Substitutions in a nanobody directed at the PA domain of RNF128

The target was the protease-associated (PA) domain of the bovine E3 ubiquitin-protein ligase RNF128. The site comprised several largely hydrophobic β-strands, their adjoining loops and a lysine-bearing helix.

Target sequence: SPLEPVAGVLVPPDGPGALNACNPHTNFTVPTVPGDWGSSVQVSWLALIQRGGGCTFADKIHLAYERGASGAVIFNFPGTRNEVIPMSHPGAGDIVAIMIGNLKGTKILQSI

Starting nanobody (VHH) sequence: QVQLQESGGGLVQPGGSLRLSCAASGFTLDDDYDSWVRQAPGEGREWVSGISRDGGNTDYADSVKGRFTIARDNVKNTLYLLMDSLKSDDTAVYYCAKGVKEYFYRRIVPIYSWGQGTQVTVSS

Predicted starting complex, target first:
Amino acid sequence: SPLEPVAGVLVPPDGPGALNACNPHTNFTVPTVPGDWGSSVQVSWLALIQRGGGCTFADKIHLAYERGASGAVIFNFPGTRNEVIPMSHPGAGDIVAIMIGNLKGTKILQSI
Amino acid sequence: QVQLQESGGGLVQPGGSLRLSCAASGFTLDDDYDSWVRQAPGEGREWVSGISRDGGNTDYADSVKGRFTIARDNVKNTLYLLMDSLKSDDTAVYYCAKGVKEYFYRRIVPIYSWGQGTQVTVSS
């Protein structure tokens, strides 16, 4: 349900070939900040995942949730420029999810 | 890369006012959505306000609505947060952030760059 906007730093999956996050062992390297008394805590973050790779939007969103993401941003696969489609079951449970175009997702990857 | 530098924080009494500034340089996306996000000690980051690139859409968290005003100057590539009627609950480090505008489902503010922050302390 919509309370406040969910804000977070975008983090793509680790490693080459992992952008679709369809491998259930996919990991993310999430930035941390100092916590109380020398501890470290993760910042609020959103998983940046590419469409495709043989698994569903729900699979990708669930993986992001399991890894501690506050949301998921799925960008369209190559050849689609900035086209977006509605996701049939966006964030149907534990985190919010949106889709953005391939070119926008690619530019973001170059920025981070 | 996008570079962001906040300024304008300080110590202020309850009921006081401050203006925060954020200078931006580097590459930007065509439909950027600039935000202020704050972090109080021991807490997570809380989104405060956001503004579209053309300035036509402004959004505020309920906790600051009516007291804070977001603005941007595209000529100077600078983002502002005007804070009035400050309360002790507003004490936090304030970050400016560049993100992506939400399109379809929920208000979500994906952030791809943020600054180092500026401290705002409201105490009597």

Residues are numbered sequentially along each chain, without an antibody numbering scheme. All structures and outcomes were computed, so each verdict reflects a prediction and not an assay. Each mutant was built on and compared with the best design so far, called the template.

In the starting model, binder CDR3 residues Arg107, Val109 and Ile111 paired through backbone hydrogen bonds with target Val6, Gly8 and Leu10. In CDR1, Phe27, Leu29 and Asp31 met the target helix.

Introduced together into CDR3, R106L and I111Y were a predicted setback for binding. Arg106 had rested against target Val96, and Ile111 had hydrogen-bonded to target Gly8 and Leu10. The mutant could not be placed reliably, and neither change could be blamed individually.

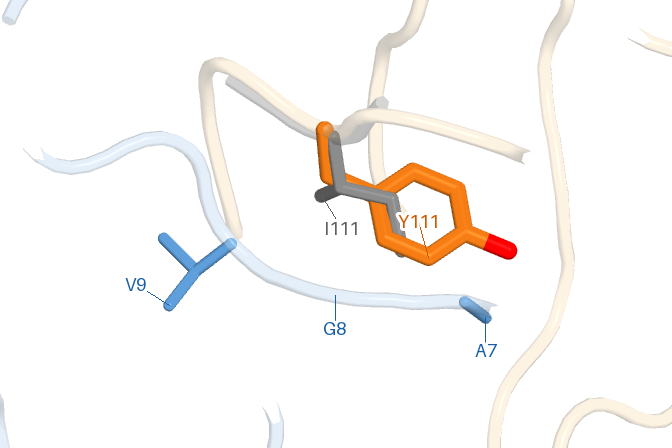
I111Y near target Ala7, Gly8 and Val9, with the old side chain in gray, the new one in orange and target residues in blue. Dashes in these pictures mark polar contacts in a single prediction; the description keeps to bonds found in a majority of the models.

The computed outcome of R106G alone was probably a loss. Glycine gave up the contact with target Val96 and formed no lasting replacement. New interactions elsewhere, including a salt bridge from binder Glu102 to target Lys104, apparently did not compensate.

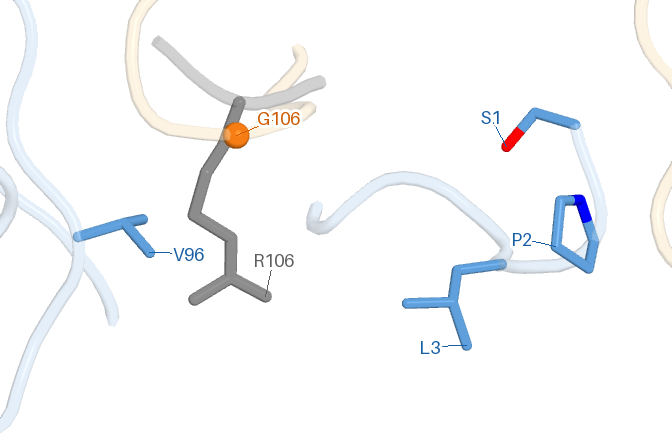
R106G with target Ser1, Pro2, Leu3 and Val96.

The D31E mutant, in CDR1, was predicted to be an impaired binder. Glutamate kept the salt bridge to target Lys104 and added packing against it, but binder Phe27 lost contact with target Lys107. The longer side chain may have altered how CDR1 sat on the helix.

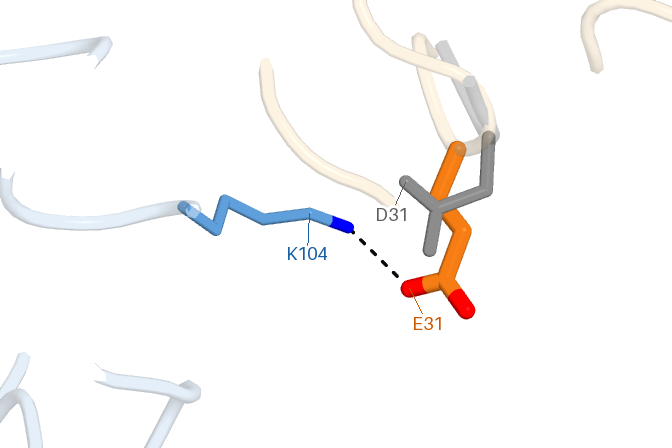
D31E beside target Lys104.

For P110Y with I111P in CDR3, the prediction was a large loss in affinity. Pro110 had lain against target Leu10, Leu46 and Val73, and the mutant had no dependable binding geometry. Proline lacks an amide hydrogen and could have disrupted backbone pairing at position 111, although the bulky tyrosine may also have contributed.

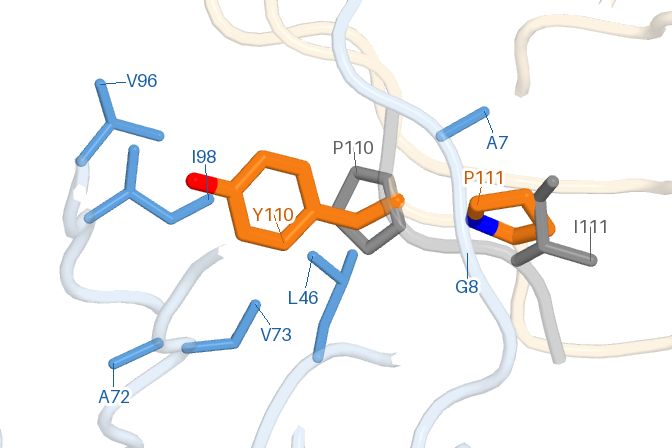
P110Y and I111P with target Ala7, Gly8, Leu46, Val73 and Ile98.

Made together in CDR3, F104Y and P110L improved predicted binding, and this mutant became the template. Binder Phe104 had only grazed target Val84, whereas Tyr104 lay against target Val96 and Ile98 in a shifted pose. Leu110 retained target Leu10 and Val73 and exchanged Leu46 for Ile98, while binder Glu102 gained a salt bridge to target Lys104. Fuller coverage of the hydrophobic strands was a plausible cause.

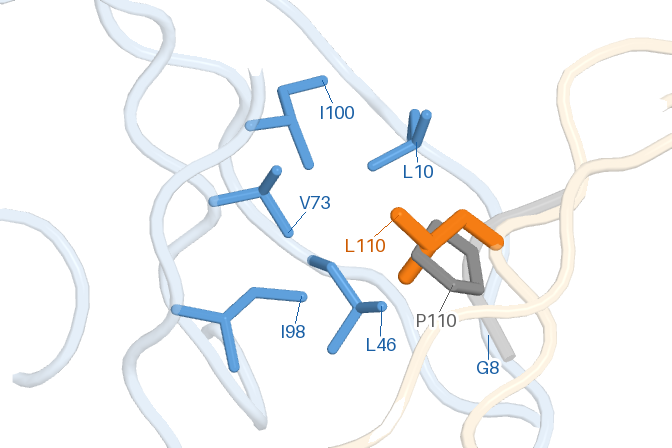
P110L among target Leu10, Leu46, Val73, Ile98 and Ile100.

The modelled outcome of D59I in CDR2 with Y104E in CDR3 was a loss. Position 59 stayed in marginal contact with target Pro5, but Glu104 left target Val96 and Ile98, and the salt bridge from binder Glu102 disappeared. The cost of burying a carboxylate on a nonpolar patch offered a likely explanation, although the changes were not separated.

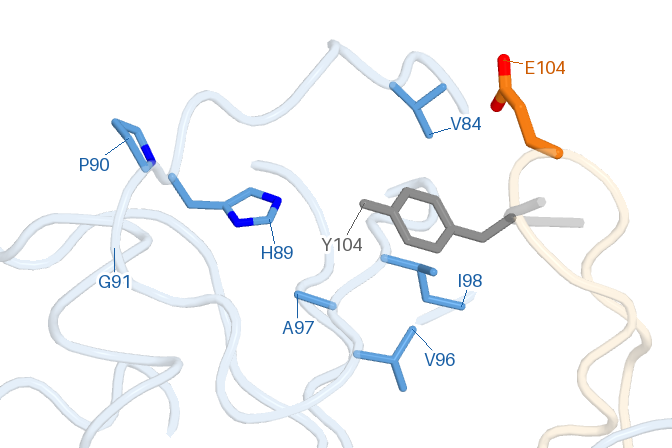
Y104E with target Val84, His89, Val96 and Ile98.

The mutant combining G55S in CDR2 with Y104F was a predicted equivalent of the template and was not retained. Position 55 made no stable target contact, and phenylalanine preserved the packing on target Val96 and Ile98. The tyrosine hydroxyl thus appeared dispensable, and the tolerated reversion suggested that P110L had supplied much of the earlier gain.

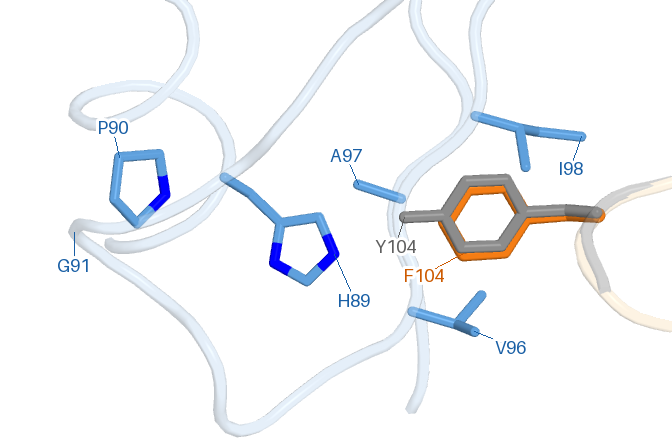
Y104F with target His89, Pro90, Val96 and Ile98.

For N57S in CDR2, the calculation indicated no real difference in affinity, and the template was kept. Neither side chain engaged the target consistently. New framework contacts with target Asp36 and Trp37 brought no evident benefit.

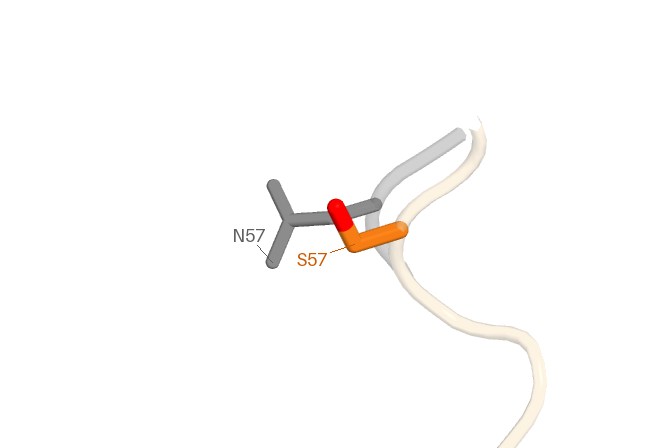
N57S, with no target residue near enough to be drawn.

Introduced into CDR3, Y112I was a setback for predicted binding. Isoleucine kept the tyrosine's contacts with target Ile108 and Ser111 and also reached target Ile112. However, the pose shifted and binder Phe27 and Arg45 lost their packing on target Lys107 and Val33, respectively. The local contacts alone did not explain the decline.

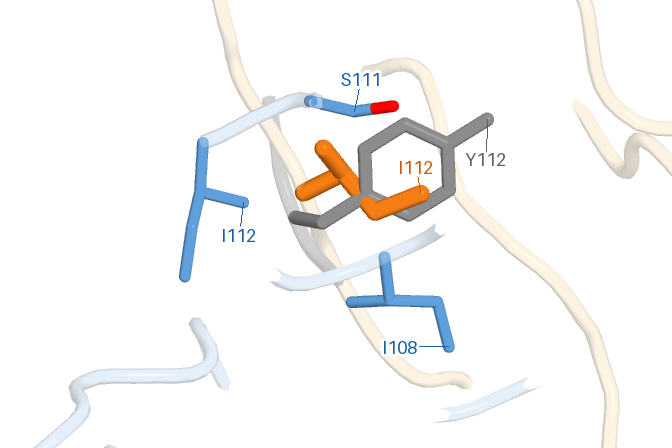
Y112I beside target Ile108, Ser111 and Ile112.

The outcome of Y104F with I108S, both in CDR3, was a computed loss. The binder adopted a different pose, with its residue 104 moving from target Val96 and Ile98 to Pro86. Binder Ile108 had lightly touched target Val6, Val96 and Ile98, whereas serine sat against Val96. Since Y104F had been tolerated earlier, the small, polar serine was the likelier cause.

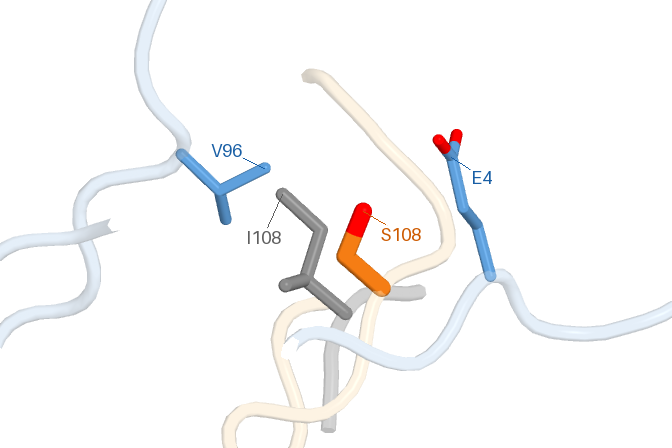
I108S near target Glu4 and Val96, with the old binder overlaid on the new pose.

The Y104M mutant was predicted to be an improved binder and became the template. Methionine kept target Val96 and Ile98 and additionally reached Gly71 and Ala72, while binder Ile108 gained packing on target Leu46. A flexible nonpolar chain may have fitted this surface better than the rigid tyrosine ring.

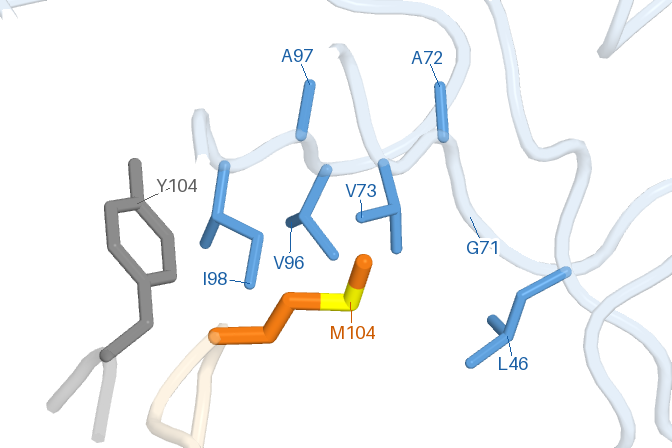
Y104M among target Leu46, Gly71, Ala72, Val96 and Ile98.

For M104H with V109Q in CDR3, a large loss in affinity was predicted. His104 made no lasting contact with the patch that methionine had covered. Val109 had packed against target Pro5 and Ala7 and paired with Val6 and Gly8, whereas Gln109 paired with Glu4 and Val6 in a different pose. Either polar replacement could have promoted this slip in strand register.

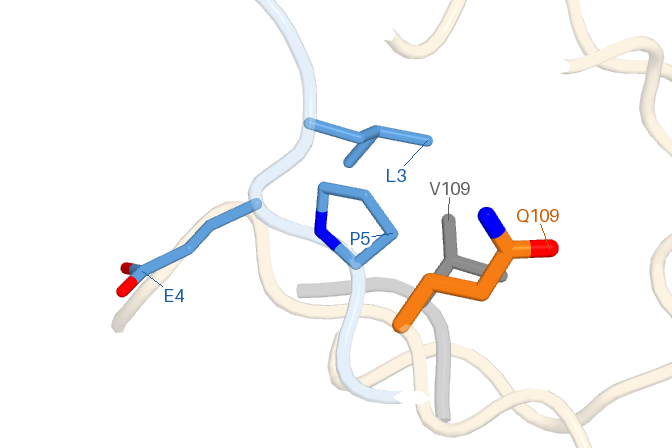
V109Q near target Leu3, Glu4 and Pro5, with the old binder overlaid on the new pose.

Introduced together, N57S in CDR2 and K101L in CDR3 improved modelled binding, and both were carried forward. Ser57 still did not engage the target, and Leu101 only brushed target Pro5, where lysine had made no stable contact. The earlier neutral result for N57S pointed to K101L, but the contacts did not account for the gain.

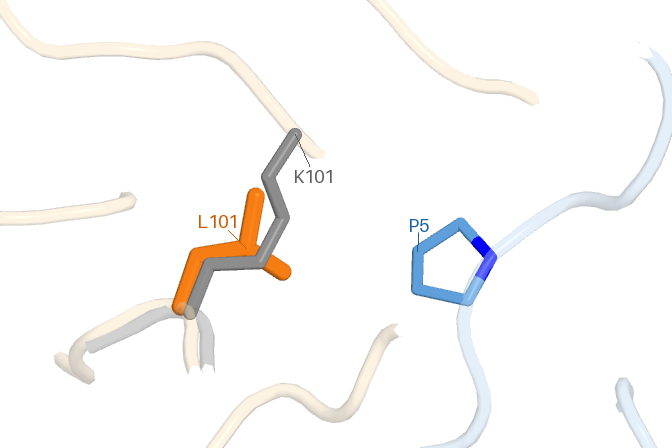
K101L near target Pro5.

The predicted outcome of L29W in CDR1 with Y112N in CDR3 was a severe loss. Leu29 had contacted target Lys107, and Tyr112 had covered target Ile108 and Ser111. No reliable complex emerged. Added bulk at one helix contact, reduced nonpolar surface at the other, or both may have been responsible.

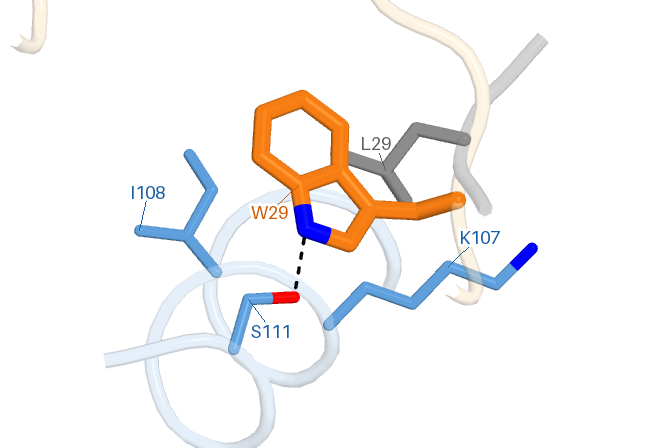
L29W with target Lys107, Ile108 and Ser111.

The I108N mutant was computed to be a greatly impaired binder. Binder Ile108 had nestled against target Val6, Trp37 and Leu46, whereas asparagine only skimmed Val6 and Ile98. The pose shifted, and framework Arg45 lost its backbone pairing with target Val43. Because the two side chains are similar in size, this single change suggested a need for nonpolar character.

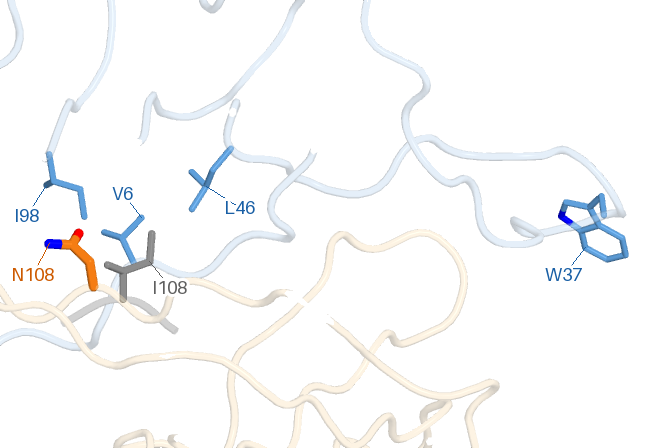
I108N among target Val6, Trp37, Leu46 and Ile98.

For F27G in CDR1 with I111S in CDR3, the expected affinity fell sharply. The changes removed hydrophobic side chains that had rested on target Lys107 and Val9, respectively, and the mutant's placement was uncertain. Serine can still form backbone hydrogen bonds, so lost packing or greater loop flexibility was a plausible cause.

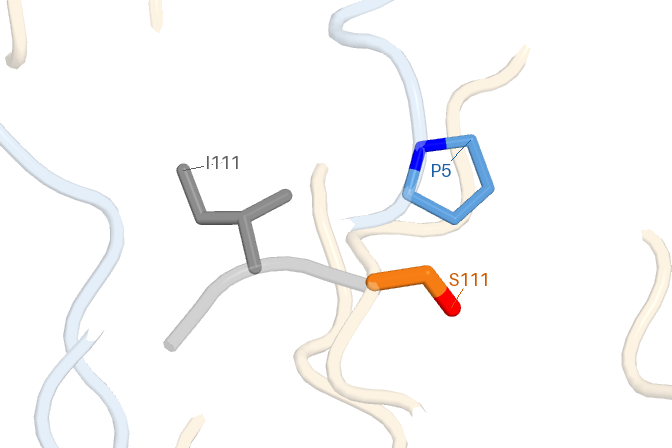
I111S near target Pro5, with the old binder overlaid on the new pose.

Introduced into the current template, Y112I was neutral for predicted binding and was not adopted. Isoleucine again added target Ile112 to the contacts with Ile108 and Ser111. Framework contacts were gained, while binder Phe27, Glu102 and Met104 lost some packing. The contrast with the earlier setback suggested that the effect depended on the surrounding sequence.

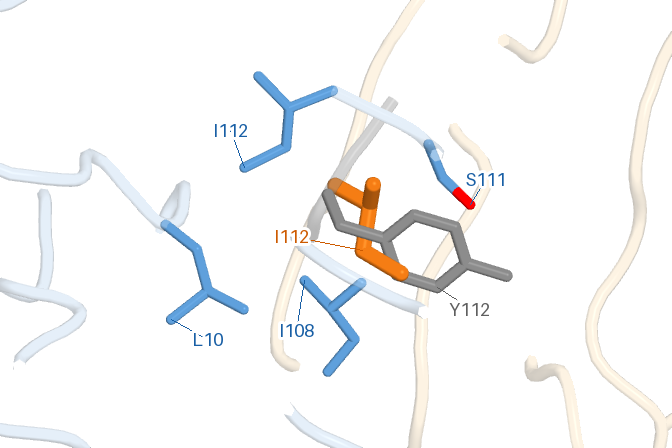
Y112I with target Leu10, Ile108, Ser111 and Ile112.

The modelled outcome of D59E in CDR2 with I111W in CDR3 was a large loss. Asp59 had lain against target Pro5, and Ile111 against target Val9 within the paired strand. The mutant yielded no trustworthy pose. Tryptophan may have suited that strand less well than β-branched isoleucine, although an effect of D59E could not be excluded.

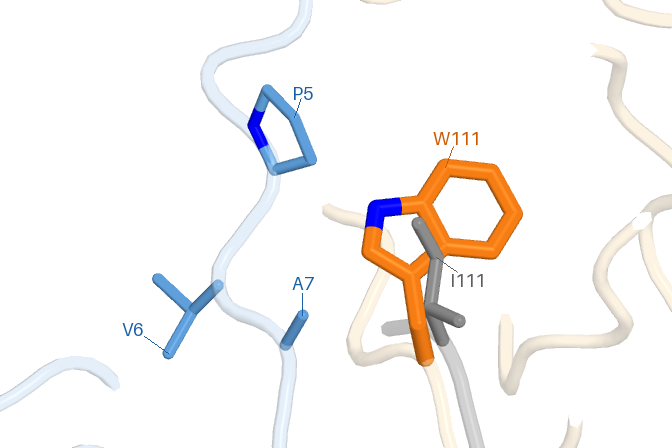
I111W near target Pro5, Val6 and Ala7, with the old binder overlaid on the new pose.

The mutant carrying M104F and I108T was predicted to be an equivalent binder, and the template stood. Phe104 kept target Val96, Ala97 and Ile98 and added Leu46 and Val73, while Thr108 retained target Val6 but lost Trp37 and Leu46. The larger ring may have offset the smaller threonine, which also preserves isoleucine's branching.

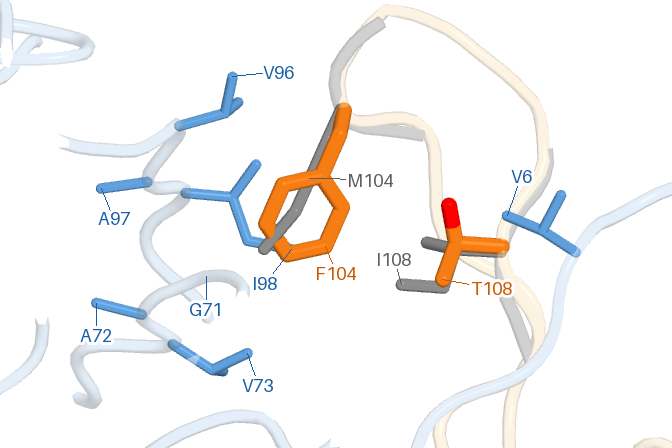
M104F and I108T with target Val6, Val73, Val96, Ala97 and Ile98.

The best design carried N57S, K101L, F104M and P110L. Its interface was modelled with confidence, and its predicted binding was far better than that of the starting nanobody.

Final sequence: QVQLQESGGGLVQPGGSLRLSCAASGFTLDDDYDSWVRQAPGEGREWVSGISRDGGSTDYADSVKGRFTIARDNVKNTLYLLMDSLKSDDTAVYYCAKGVLEYMYRRIVLIYSWGQGTQVTVSS

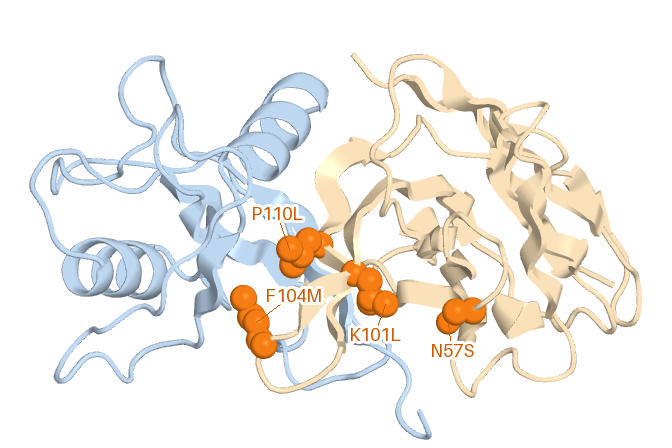
The final complex, with the target in pale blue, the binder in pale orange and side chains that differ from the start as orange spheres.

Overall, the predictions favored a CDR3 that paired its backbone at positions 107, 109 and 111 with target Val6, Gly8 and Leu10 and covered the neighboring strands with nonpolar side chains. The preferred binder residues were leucine at 110 against target Leu10 and Val73, methionine at 104 against target Val96 to Ile98, and isoleucine at 108 against target Val6, Trp37 and Leu46. Phenylalanine at 104 with threonine at 108 was a comparable alternative. Around this core, the favored design held the target helix through Phe27, Leu29 and Tyr112 and through salt bridges from Asp31 and Glu102 to target Lys104. It also kept Arg106 and included Leu101, whose apparent benefit remained unexplained.

The predictions argued against asparagine, and probably serine, at binder position 108, and against lengthening Asp31 to glutamate. They also disfavored glutamate or histidine at 104 and every tested replacement of the β-branched Val109 and Ile111, although that evidence came only from double mutants.